# Editing a nanobody against an archaeal peptidase A2 domain-containing protein

The target was a peptidase A2 domain-containing protein from Archaea.

Target sequence: MIKIPYVSWRGRYCPLVEVQIINQDKIVRTLAYLDTGATYSVFHADFAEELGLDIYSGERKDITVGDGGMIPLYLFELKLIIEQIHIDALIGFSDRLGTGINIIGREGVLDDYMVCFDGKNREVIWHV

Starting nanobody, numbered sequentially rather than by an antibody scheme: EVQLVESGGGLVQAGGSLRLSCVASGISLRLRPMAWYRQPPGNERDWVATIALGVTDYADSVKGRFTVSRDNAKNTLYLQMNSLEPEDTATYYCWDPLSDIWGQGTLVTVSS

Structure prediction before any mutation:
């Protein structure tokens, strides 16, 4: 198992983890919130540009957010690294990321693992 | 190697303004979540402001008076501080959560 400490964000400790997304020889590093309430992982569209992706070649899904609003999401199968965990993941990109925080969701990432959120010790426990 | 260098601190009268700078090297600030913290004398380090992917957020005590921004061409993070109060006296730090690197800090003293 792998333990990932929470990160202080906006004055609160959150399950915000460093991720790497890889497309061939292009790599981006950023932070993403582990969100069991999200069906898909959502990253800002500008990261797709850095990865050399044509966002419109991805599979489009319209997803419901907030109080019923919808945003377009463009899905790609990409390599995702979280700590030492290498995942063939389903990653969505959107230019409508309202909170400014990238999200790791259930499809093709969280639902493939037992992931524990230990709020008392402020750490994520990832079983592989 | 990531380095963050703060500057722009100094002595200012209450009601005055200052702009702090944080110059980054070894990383690009483009798309990078960044934060400002401050440590009042004899106290713990407190969150001030965050900027991530064009979204900004502020501690309640500074909201409406402070503005965080960045200049990607200069690879520099800014904190514009207006309507300064003596309670704003602190050493101000910029922080990169991805590398967990802090700057050395810049002292702001607000006199009554």
């Amino acid at each position: 198992m792998i333990k990932i400490p929470y990160v202080s964000w906006r004055g609160r400790y959150c399950p915000l983890v460093e991720v790497q997304i890889i497309n061939q020889d292009k790599i981006v590093r950023t932070l993403a919130y582990l969100d069991t309430g999200a069906t898909y992982s959502v990253f800002h569209a500008d990261f797709a540009e850095e990865l050399g992706l044509d966002i419109y070649s991805g599979e489009r899904k319209d997803i419901t957010v907030g109080d019923g609003g919808m945003i377009p999401l463009y899905l790609f199968e990409l390599k995702l690294i979280i700590e030492q965990i290498h995942i063939d993941a389903l990653i969505g990109f959107s230019d409508r990321l309202g909170t400014g925080i990238n999200i790791i969701g259930r499809e093709g990432v969280l639902d493939d693992y037992m992931v524990c959120f230990d709020g008392k010790n402020r750490e994520v426990i990832w079983h592989v | 190697e990531v380095q963050l260098v703060e500057s722009g601190g100094g002595l200012v009268q209450a009601g005055g303004s200052l702009r702090l700078s944080c110059v980054a090297s070894g990383i690009s600030l483009r798309l990078r979540p960044m934060a400002w913290y401050r440590q009042p004398p004899g106290n713990e380090r407190d969150w001030v402001a965050t900027i991530a992917l064009g979204v900004t957020d502020y501690a309640d005590s500074v909201k409406g008076r402070f503005t965080v921004s960045r200049d990607n061409a200069k690879n520099t993070l800014y904190l514009q501080m207006n309507s300064l109060e003596p309670e704003d006296t602190a050493t101000y730090y910029c922080w990169d959560p991805l590398s967990d690197i802090w700057g050395q800090g810049t002292l702001v003293t607000v006199s009554s």

All structures and outcomes here were predicted by computation, and none was measured.

## Mutant 1

The first edits were p.Leu53Ala/p.Gly54Asn/p.Ser99Asp. In the binder's CDR2, Leu53 had rested against target His44, Phe47 and Gly100, while neighbouring Gly54 and CDR3 Ser99 had no steady partner. Predicted binding went up sharply, and this became the best design so far.

Asp99 formed a salt bridge with target Arg29, Ala53 only grazed the surface, and Asn54 stayed free. Binder Pro33, Thr50 and Ala52 gained packing against target Ile101, Arg10 and Gly100, respectively. The new charge pair and a closer fit may both have helped, but their shares could not be separated.

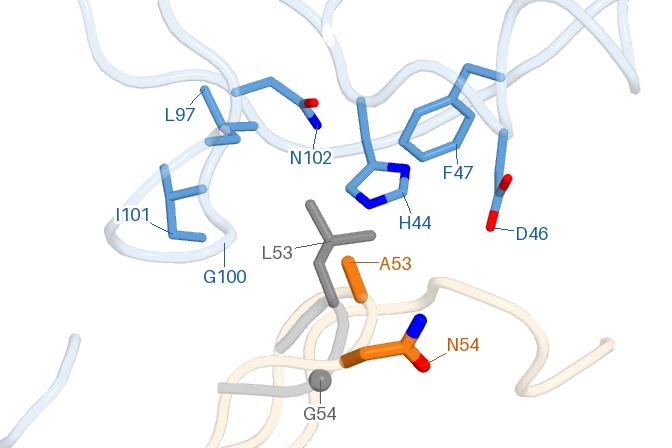
The p.Leu53Ala/p.Gly54Asn edits near target His44, Asp46, Phe47 and Gly100, with old side chains gray, new ones orange and target residues blue. Here and below, any dashes link polar atoms that lie close in one sampled model; the discussion ignores those that don't recur across predictions.

## Mutant 2

The edits p.Leu31Arg/p.Val55Ser/p.Asp99Gln spanned all three loops. CDR1 Leu31 had lain against target Asp46 and Phe47, CDR2 Val55 against target Thr99 and Gly100, and Asp99 had paired with target Arg29. The combination likely disfavored complex formation strongly and was dropped.

No reliable binding pose emerged. Giving up hydrophobic packing and a salt bridge together was plausibly too much.

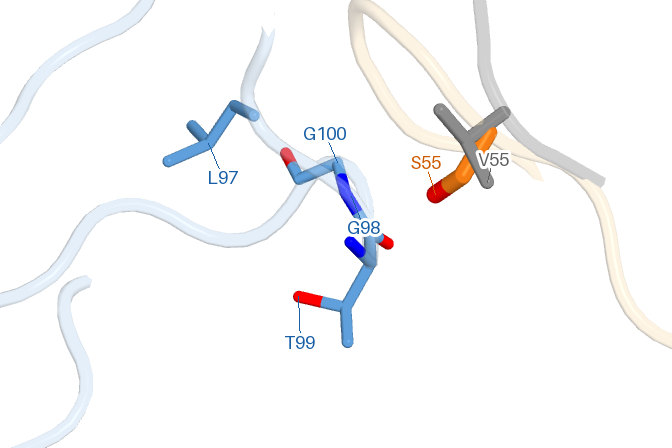
The p.Val55Ser edit, overlaid on the earlier design's pose, beside target Leu97 to Gly100.

## Mutant 3

Next came p.Thr50Gln/p.Ile51Trp/p.Asp57Gln in CDR2. Thr50 had contacted target Trp9 and Arg10, Ile51 had brushed that tryptophan, and Asp57 had formed a salt bridge with that arginine. In this binder, the edits did not appreciably alter predicted binding and were not kept.

Gln50 stayed against target Trp9 and hydrogen-bonded to the Arg10 backbone, Gln57 kept only the packing, and Trp51 found no partner. Binder Leu31 gained contact with target Glu50, while binder Pro33 and Ala52 lost some packing. Gains and losses may have cancelled.

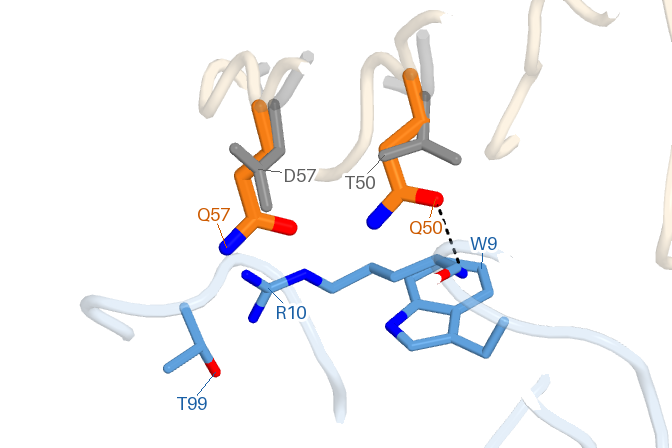
The p.Thr50Gln/p.Asp57Gln edits with target Trp9, Arg10 and Thr99.

## Mutant 4

The single edit p.Leu31Lys replaced the CDR1 leucine that sat on the target's helical residues Asp46 and Phe47. Modelled binding went down, so leucine stayed.

Lys31 made a salt bridge with target Asp46 but lost Phe47. An ion pair, which must compete with water, probably could not repay the loss of hydrophobic contact with the aromatic ring.

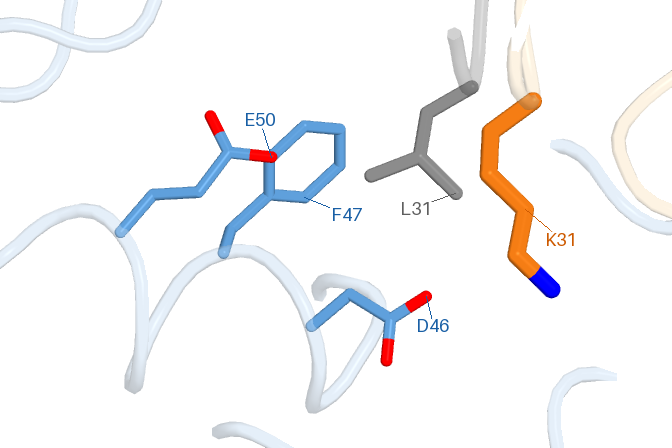
The p.Leu31Lys edit beside target Asp46, Phe47 and Glu50.

## Mutant 5

This mutant carried p.Asn54Ser/p.Val55Ile/p.Asp57Tyr in CDR2. Asn54 had been free, Val55 had touched target Thr99 and Gly100, and Asp57 had paired with target Arg10. The edits likely disfavored complex formation and were discarded.

Ser54 hydrogen-bonded to target Asp46, Ile55 reached target His44, Tyr57 bonded to the target's Thr99 backbone, and binder Ala53 met target Phe47. However, the Arg10 salt bridge disappeared, as did the packing that binder residues 33, 50 and 52 had gained in mutant 1. The new contacts may have come at the expense of the overall fit.

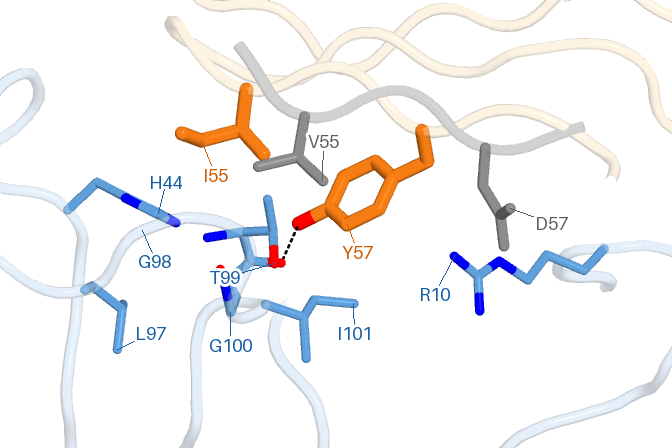
The p.Val55Ile/p.Asp57Tyr edits with target Arg10, His44 and Leu97 to Ile101.

## Mutant 6

With p.Ile51Asp, an acid replaced a CDR2 residue that only brushed target Trp9. In this binder, the edit reduced predicted binding and was not retained.

Asp51 made no lasting target contact. Binder Leu31 picked up target Glu50, but the packing gained in mutant 1 was lost again. The effect was probably indirect: a hydrophobic residue here may support CDR2, which would fit the tolerance of tryptophan in mutant 3.

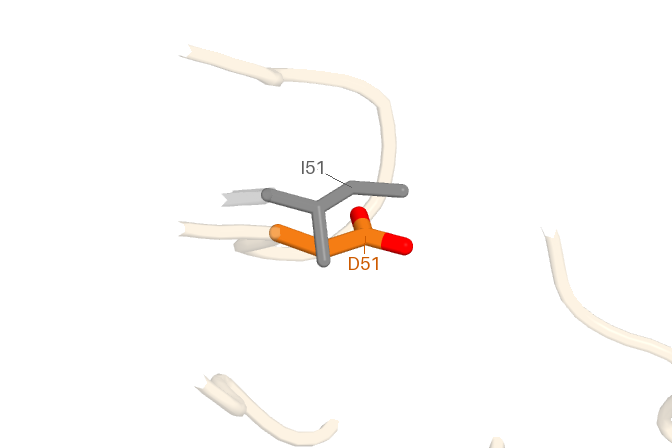
The p.Ile51Asp edit, with no target residue near enough to be drawn.

## Mutant 7

The edit p.Arg32Phe removed a positive charge in CDR1 that lay close to the similarly charged target Arg29. Computed binding went down, and the arginine was kept.

Phe32 merely skimmed target Arg29. Relieving repulsion might have been expected to help, and the contacts did not explain the result.

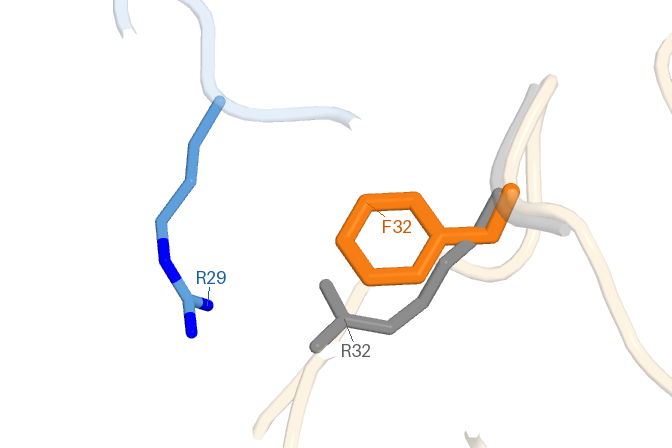
The p.Arg32Phe edit next to target Arg29.

## Mutant 8

In CDR3, p.Pro97Ala replaced a proline that leaned on target Trp9 and Leu31. It likely left complex formation about unchanged, and the best design so far kept its proline.

Ala97 held on to target Trp9 but not target Leu31, and binder Pro33 lost target Ile101. Those contacts apparently counted for little in this setting.

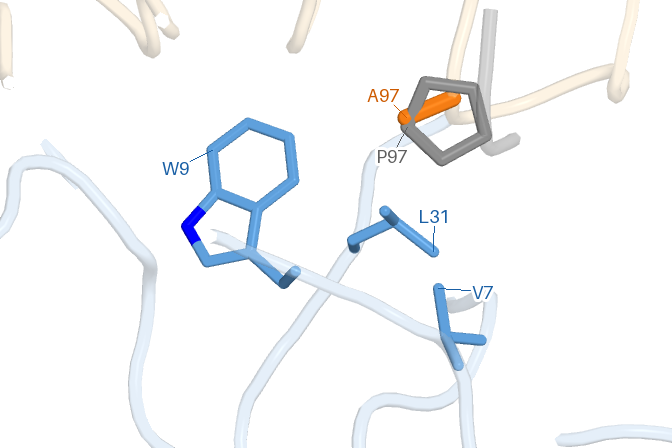
The p.Pro97Ala edit with target Val7, Trp9 and Leu31.

## Mutant 9

The next edits were p.Pro33Val/p.Ala53Ser/p.Leu98Ile. CDR1 Pro33 had touched target Trp9, Leu31 and Ile101, and Ala53 had grazed target His44 and Gly100. CDR3 Leu98 had lain across the target's strand residues Glu18, Arg29, Thr30 and Leu31. In this binder, the set greatly reduced predicted binding and was rejected.

The complex could not be modelled with confidence. Valine and isoleucine branch close to the backbone and may have fitted poorly against the strands, though no single edit could be blamed.

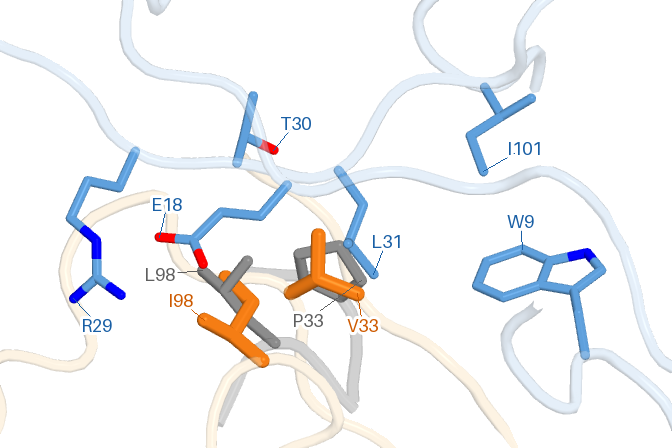
The p.Pro33Val/p.Leu98Ile edits among target Trp9, Glu18, Arg29, Leu31 and Ile101.

## Mutant 10

The edit p.Asp99Tyr exchanged the CDR3 salt-bridge partner of target Arg29 for an aromatic residue. Predicted binding fell steeply, so aspartate stayed.

Tyr99 lay against target Arg29 without offering a countercharge, and binder Arg32 was no longer close to that arginine. This suggested that negative charge mattered at position 99 and that packing was a poor substitute.

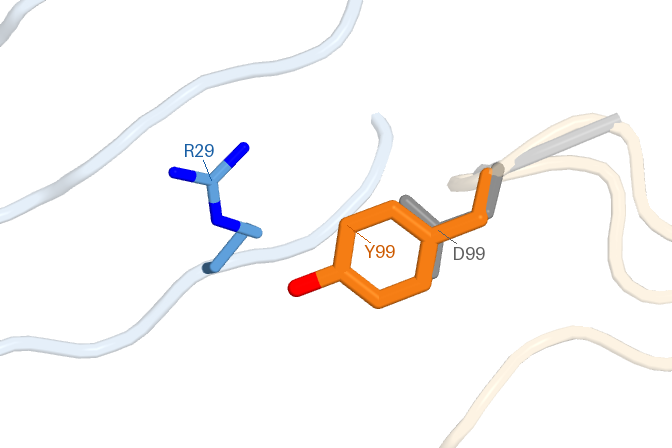
The p.Asp99Tyr edit beside target Arg29.

## Mutant 11

The edit p.Leu31Asp changed the binder leucine resting on target Asp46 and Phe47. It likely disfavored complex formation heavily and was dropped.

Asp31 lost target Phe47 and put its carboxylate next to that of Asp46. Lysine had lost the same aromatic contact with a smaller penalty, so charge repulsion probably added to the cost here.

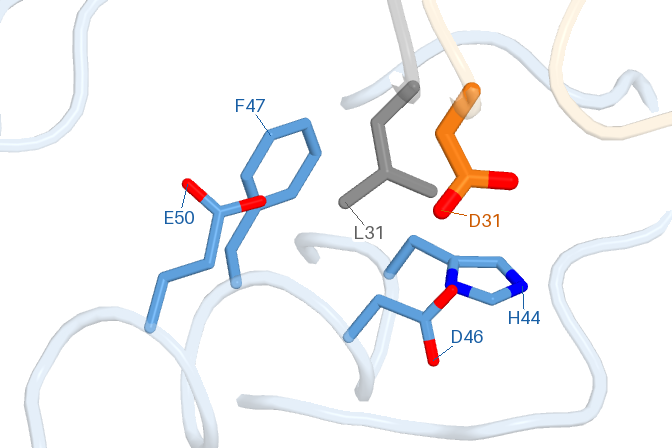
The p.Leu31Asp edit near target His44, Asp46, Phe47 and Glu50.

## Mutant 12

In CDR2, p.Asp57Glu lengthened the acid paired with target Arg10 by one methylene. In this binder, the edit made no clear difference to modelled binding and was not adopted.

Glu57 preserved both the packing and the salt bridge. A flexible arginine on a target loop could presumably accommodate either length.

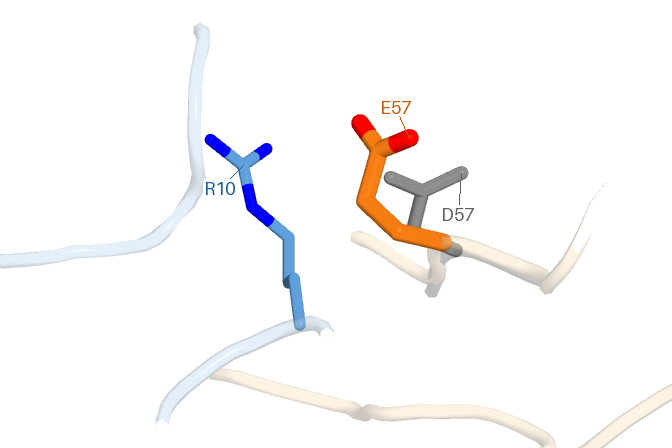
The p.Asp57Glu edit with target Arg10.

## Mutant 13

With p.Val55Arg, a long basic side chain replaced the CDR2 valine that sat against target loop residues Thr99 and Gly100. Expected binding went down, and valine remained.

Arg55 kept those contacts and hydrogen-bonded to the target's Gly98 backbone, but it brought positive charge near target Arg10. The packing gained in mutant 1 also disappeared. Repulsion and a looser fit probably outweighed the new bond.

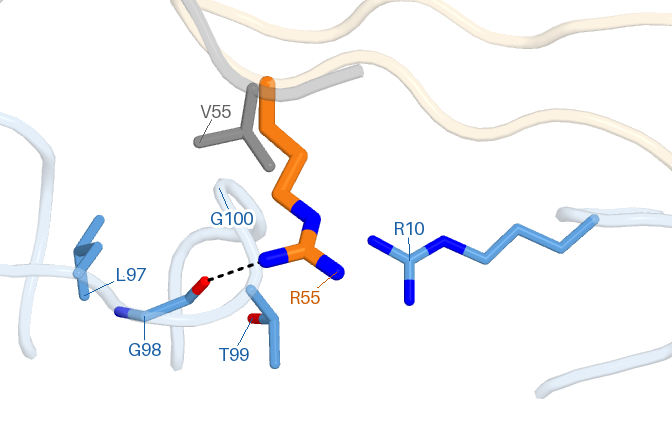
The p.Val55Arg edit with target Arg10 and Leu97 to Gly100.

## Mutant 14

The edit p.Leu98Lys put a charge where the CDR3 leucine had covered target Glu18, Arg29, Thr30 and Leu31. It likely disfavored complex formation severely and was discarded.

No dependable pose was found, so new contacts could not be read. Despite its charged residues, this patch seemed to prefer a nonpolar partner, and lysine may also have been repelled by target Arg29.

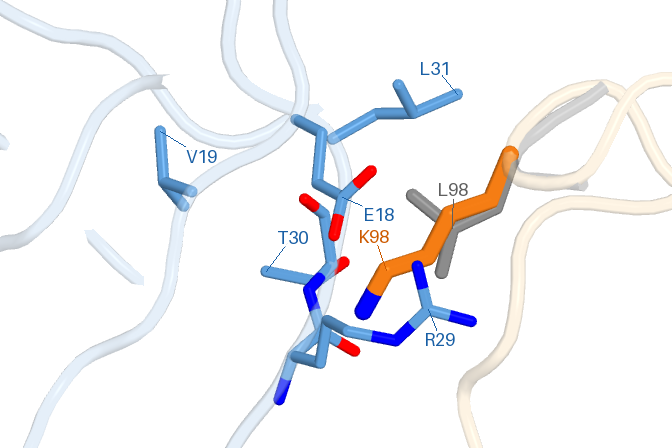
The p.Leu98Lys edit, overlaid on the earlier design's pose, near target Glu18, Val19 and Arg29 to Leu31.

## Mutant 15

In CDR1, p.Pro33Leu replaced the proline that touched target Trp9, Leu31 and Ile101. In this binder, the edit boosted predicted binding, and the mutant became the best design so far.

Leu33 retained target Trp9 and Leu31 and traded Ile101 for Leu16, while binder Ala52 lost contact with target Trp9 and Ile101. The longer side chain probably filled the hydrophobic surface of the target's strands more completely.

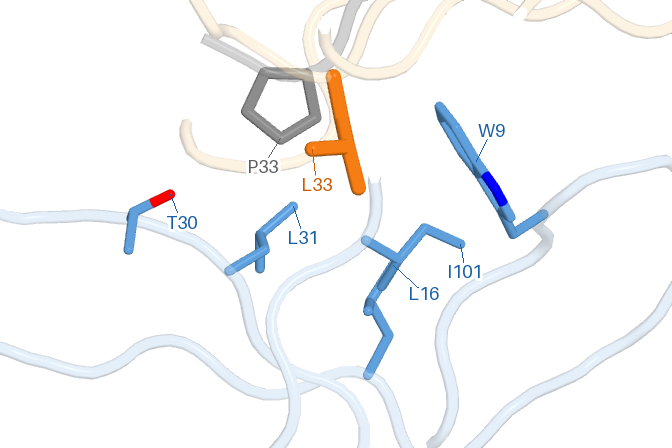
The p.Pro33Leu edit among target Trp9, Leu16, Leu31 and Ile101.

## Mutant 16

The edit p.Pro97Ala came up again, now in the Leu33 binder, where Pro97 still leaned on target Trp9 and Leu31. Predicted binding went up, making this the best design so far.

Ala97 touched those residues only lightly. Binder Trp95 gained packing against target Trp9, while framework Tyr37 lost its hydrogen bond to target Ser8. Since the same edit had been neutral with Pro33, its value evidently depended on Leu33. Perhaps alanine left room for the larger leucine and Trp95 to settle around the target's tryptophan.

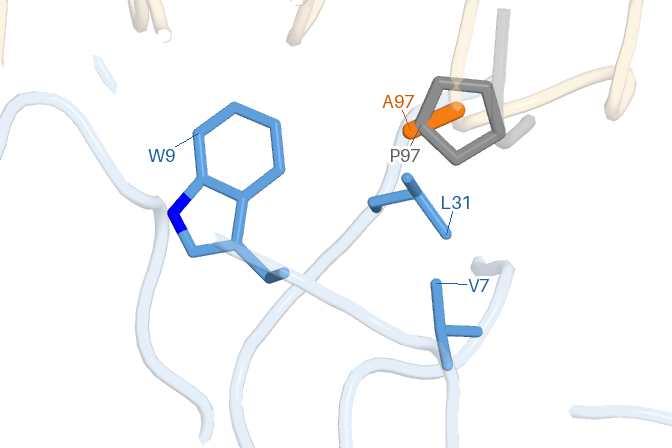
The p.Pro97Ala edit beside target Val7, Trp9 and Leu31.

## Mutant 17

This mutant combined p.Leu33Ala/p.Ala52Val/p.Leu98Arg. Leu33 had contacted target Trp9, Leu16 and Leu31, Ala52 had met target Gly100, and Leu98 had covered target Glu18 and Arg29 to Leu31. The set likely disfavored complex formation strongly and was not kept.

The binder could not be placed reliably. A positive charge at position 98 echoed mutant 14, but shortening Leu33 or enlarging Ala52 could also have contributed.

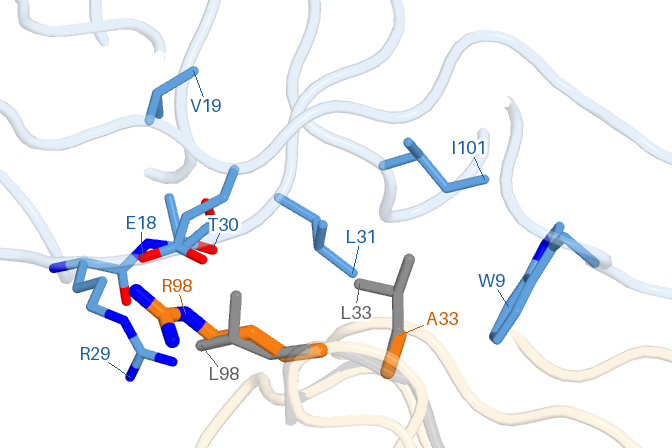
The p.Leu33Ala/p.Leu98Arg edits, overlaid on the earlier design's pose, near target Trp9, Glu18, Arg29 and Leu31.

## Mutant 18

Here p.Val55Ser appeared alone, changing the CDR2 valine that lay on target Thr99 and Gly100. In this binder, it reduced computed binding, so valine stayed.

Ser55 touched target Thr99 and hydrogen-bonded to its backbone, but lost Gly100. As with arginine, a backbone hydrogen bond seemed to be worth less than valine's compact, nonpolar fit.

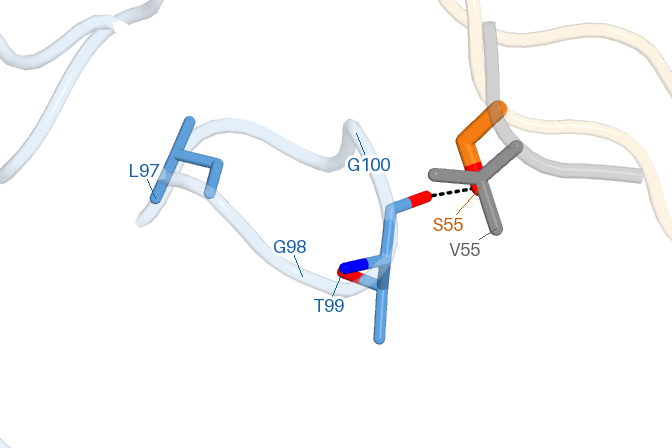
The p.Val55Ser edit beside target Leu97 to Gly100.

## The resulting design

The overall best was mutant 16, which carried p.Pro33Leu/p.Leu53Ala/p.Gly54Asn/p.Pro97Ala/p.Ser99Asp. It was predicted to bind far better than the starting nanobody, with a confidently modelled interface.

Final sequence: EVQLVESGGGLVQAGGSLRLSCVASGISLRLRLMAWYRQPPGNERDWVATIAANVTDYADSVKGRFTVSRDNAKNTLYLQMNSLEPEDTATYYCWDALDDIWGQGTLVTVSS

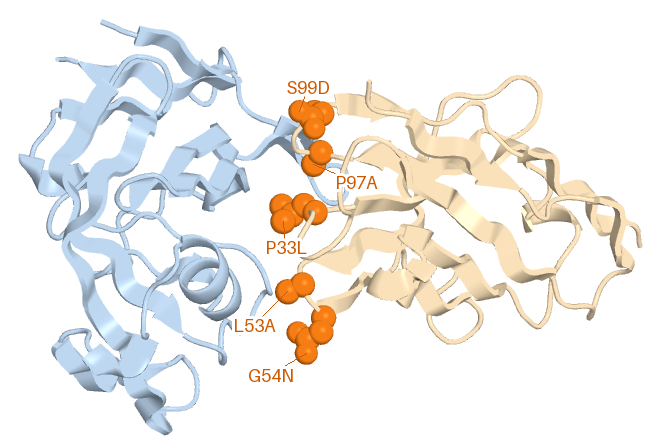
The whole final complex, with the target pale blue, the binder pale orange and side chains that differ from the start as orange spheres.

## What this target wants from a binder

The predictions favored aliphatic side chains at the main packing sites: binder Leu33 on target Trp9, Leu16 and Leu31; binder Leu98 on the strands around target Thr30; binder Leu31 on target Phe47; and binder Val55 on the target's Thr99–Gly100 loop. With Leu33 present, they also favored a small alanine at binder position 97.

Around this packing, they favored binder Asp99 opposite target Arg29, and accepted either acid at binder position 57 opposite target Arg10. Binder Arg30 paired with the target's acidic helix at Asp46, Glu49 and Glu50, although no edit tested its importance.

In the binder, the predictions argued against charge at positions 31, 51, 55 and 98, serine at 55, and aromatic replacements for Arg32 or Asp99. Above all, they favored preserving well-fitted hydrophobic packing over trading it for a new hydrogen bond or salt bridge.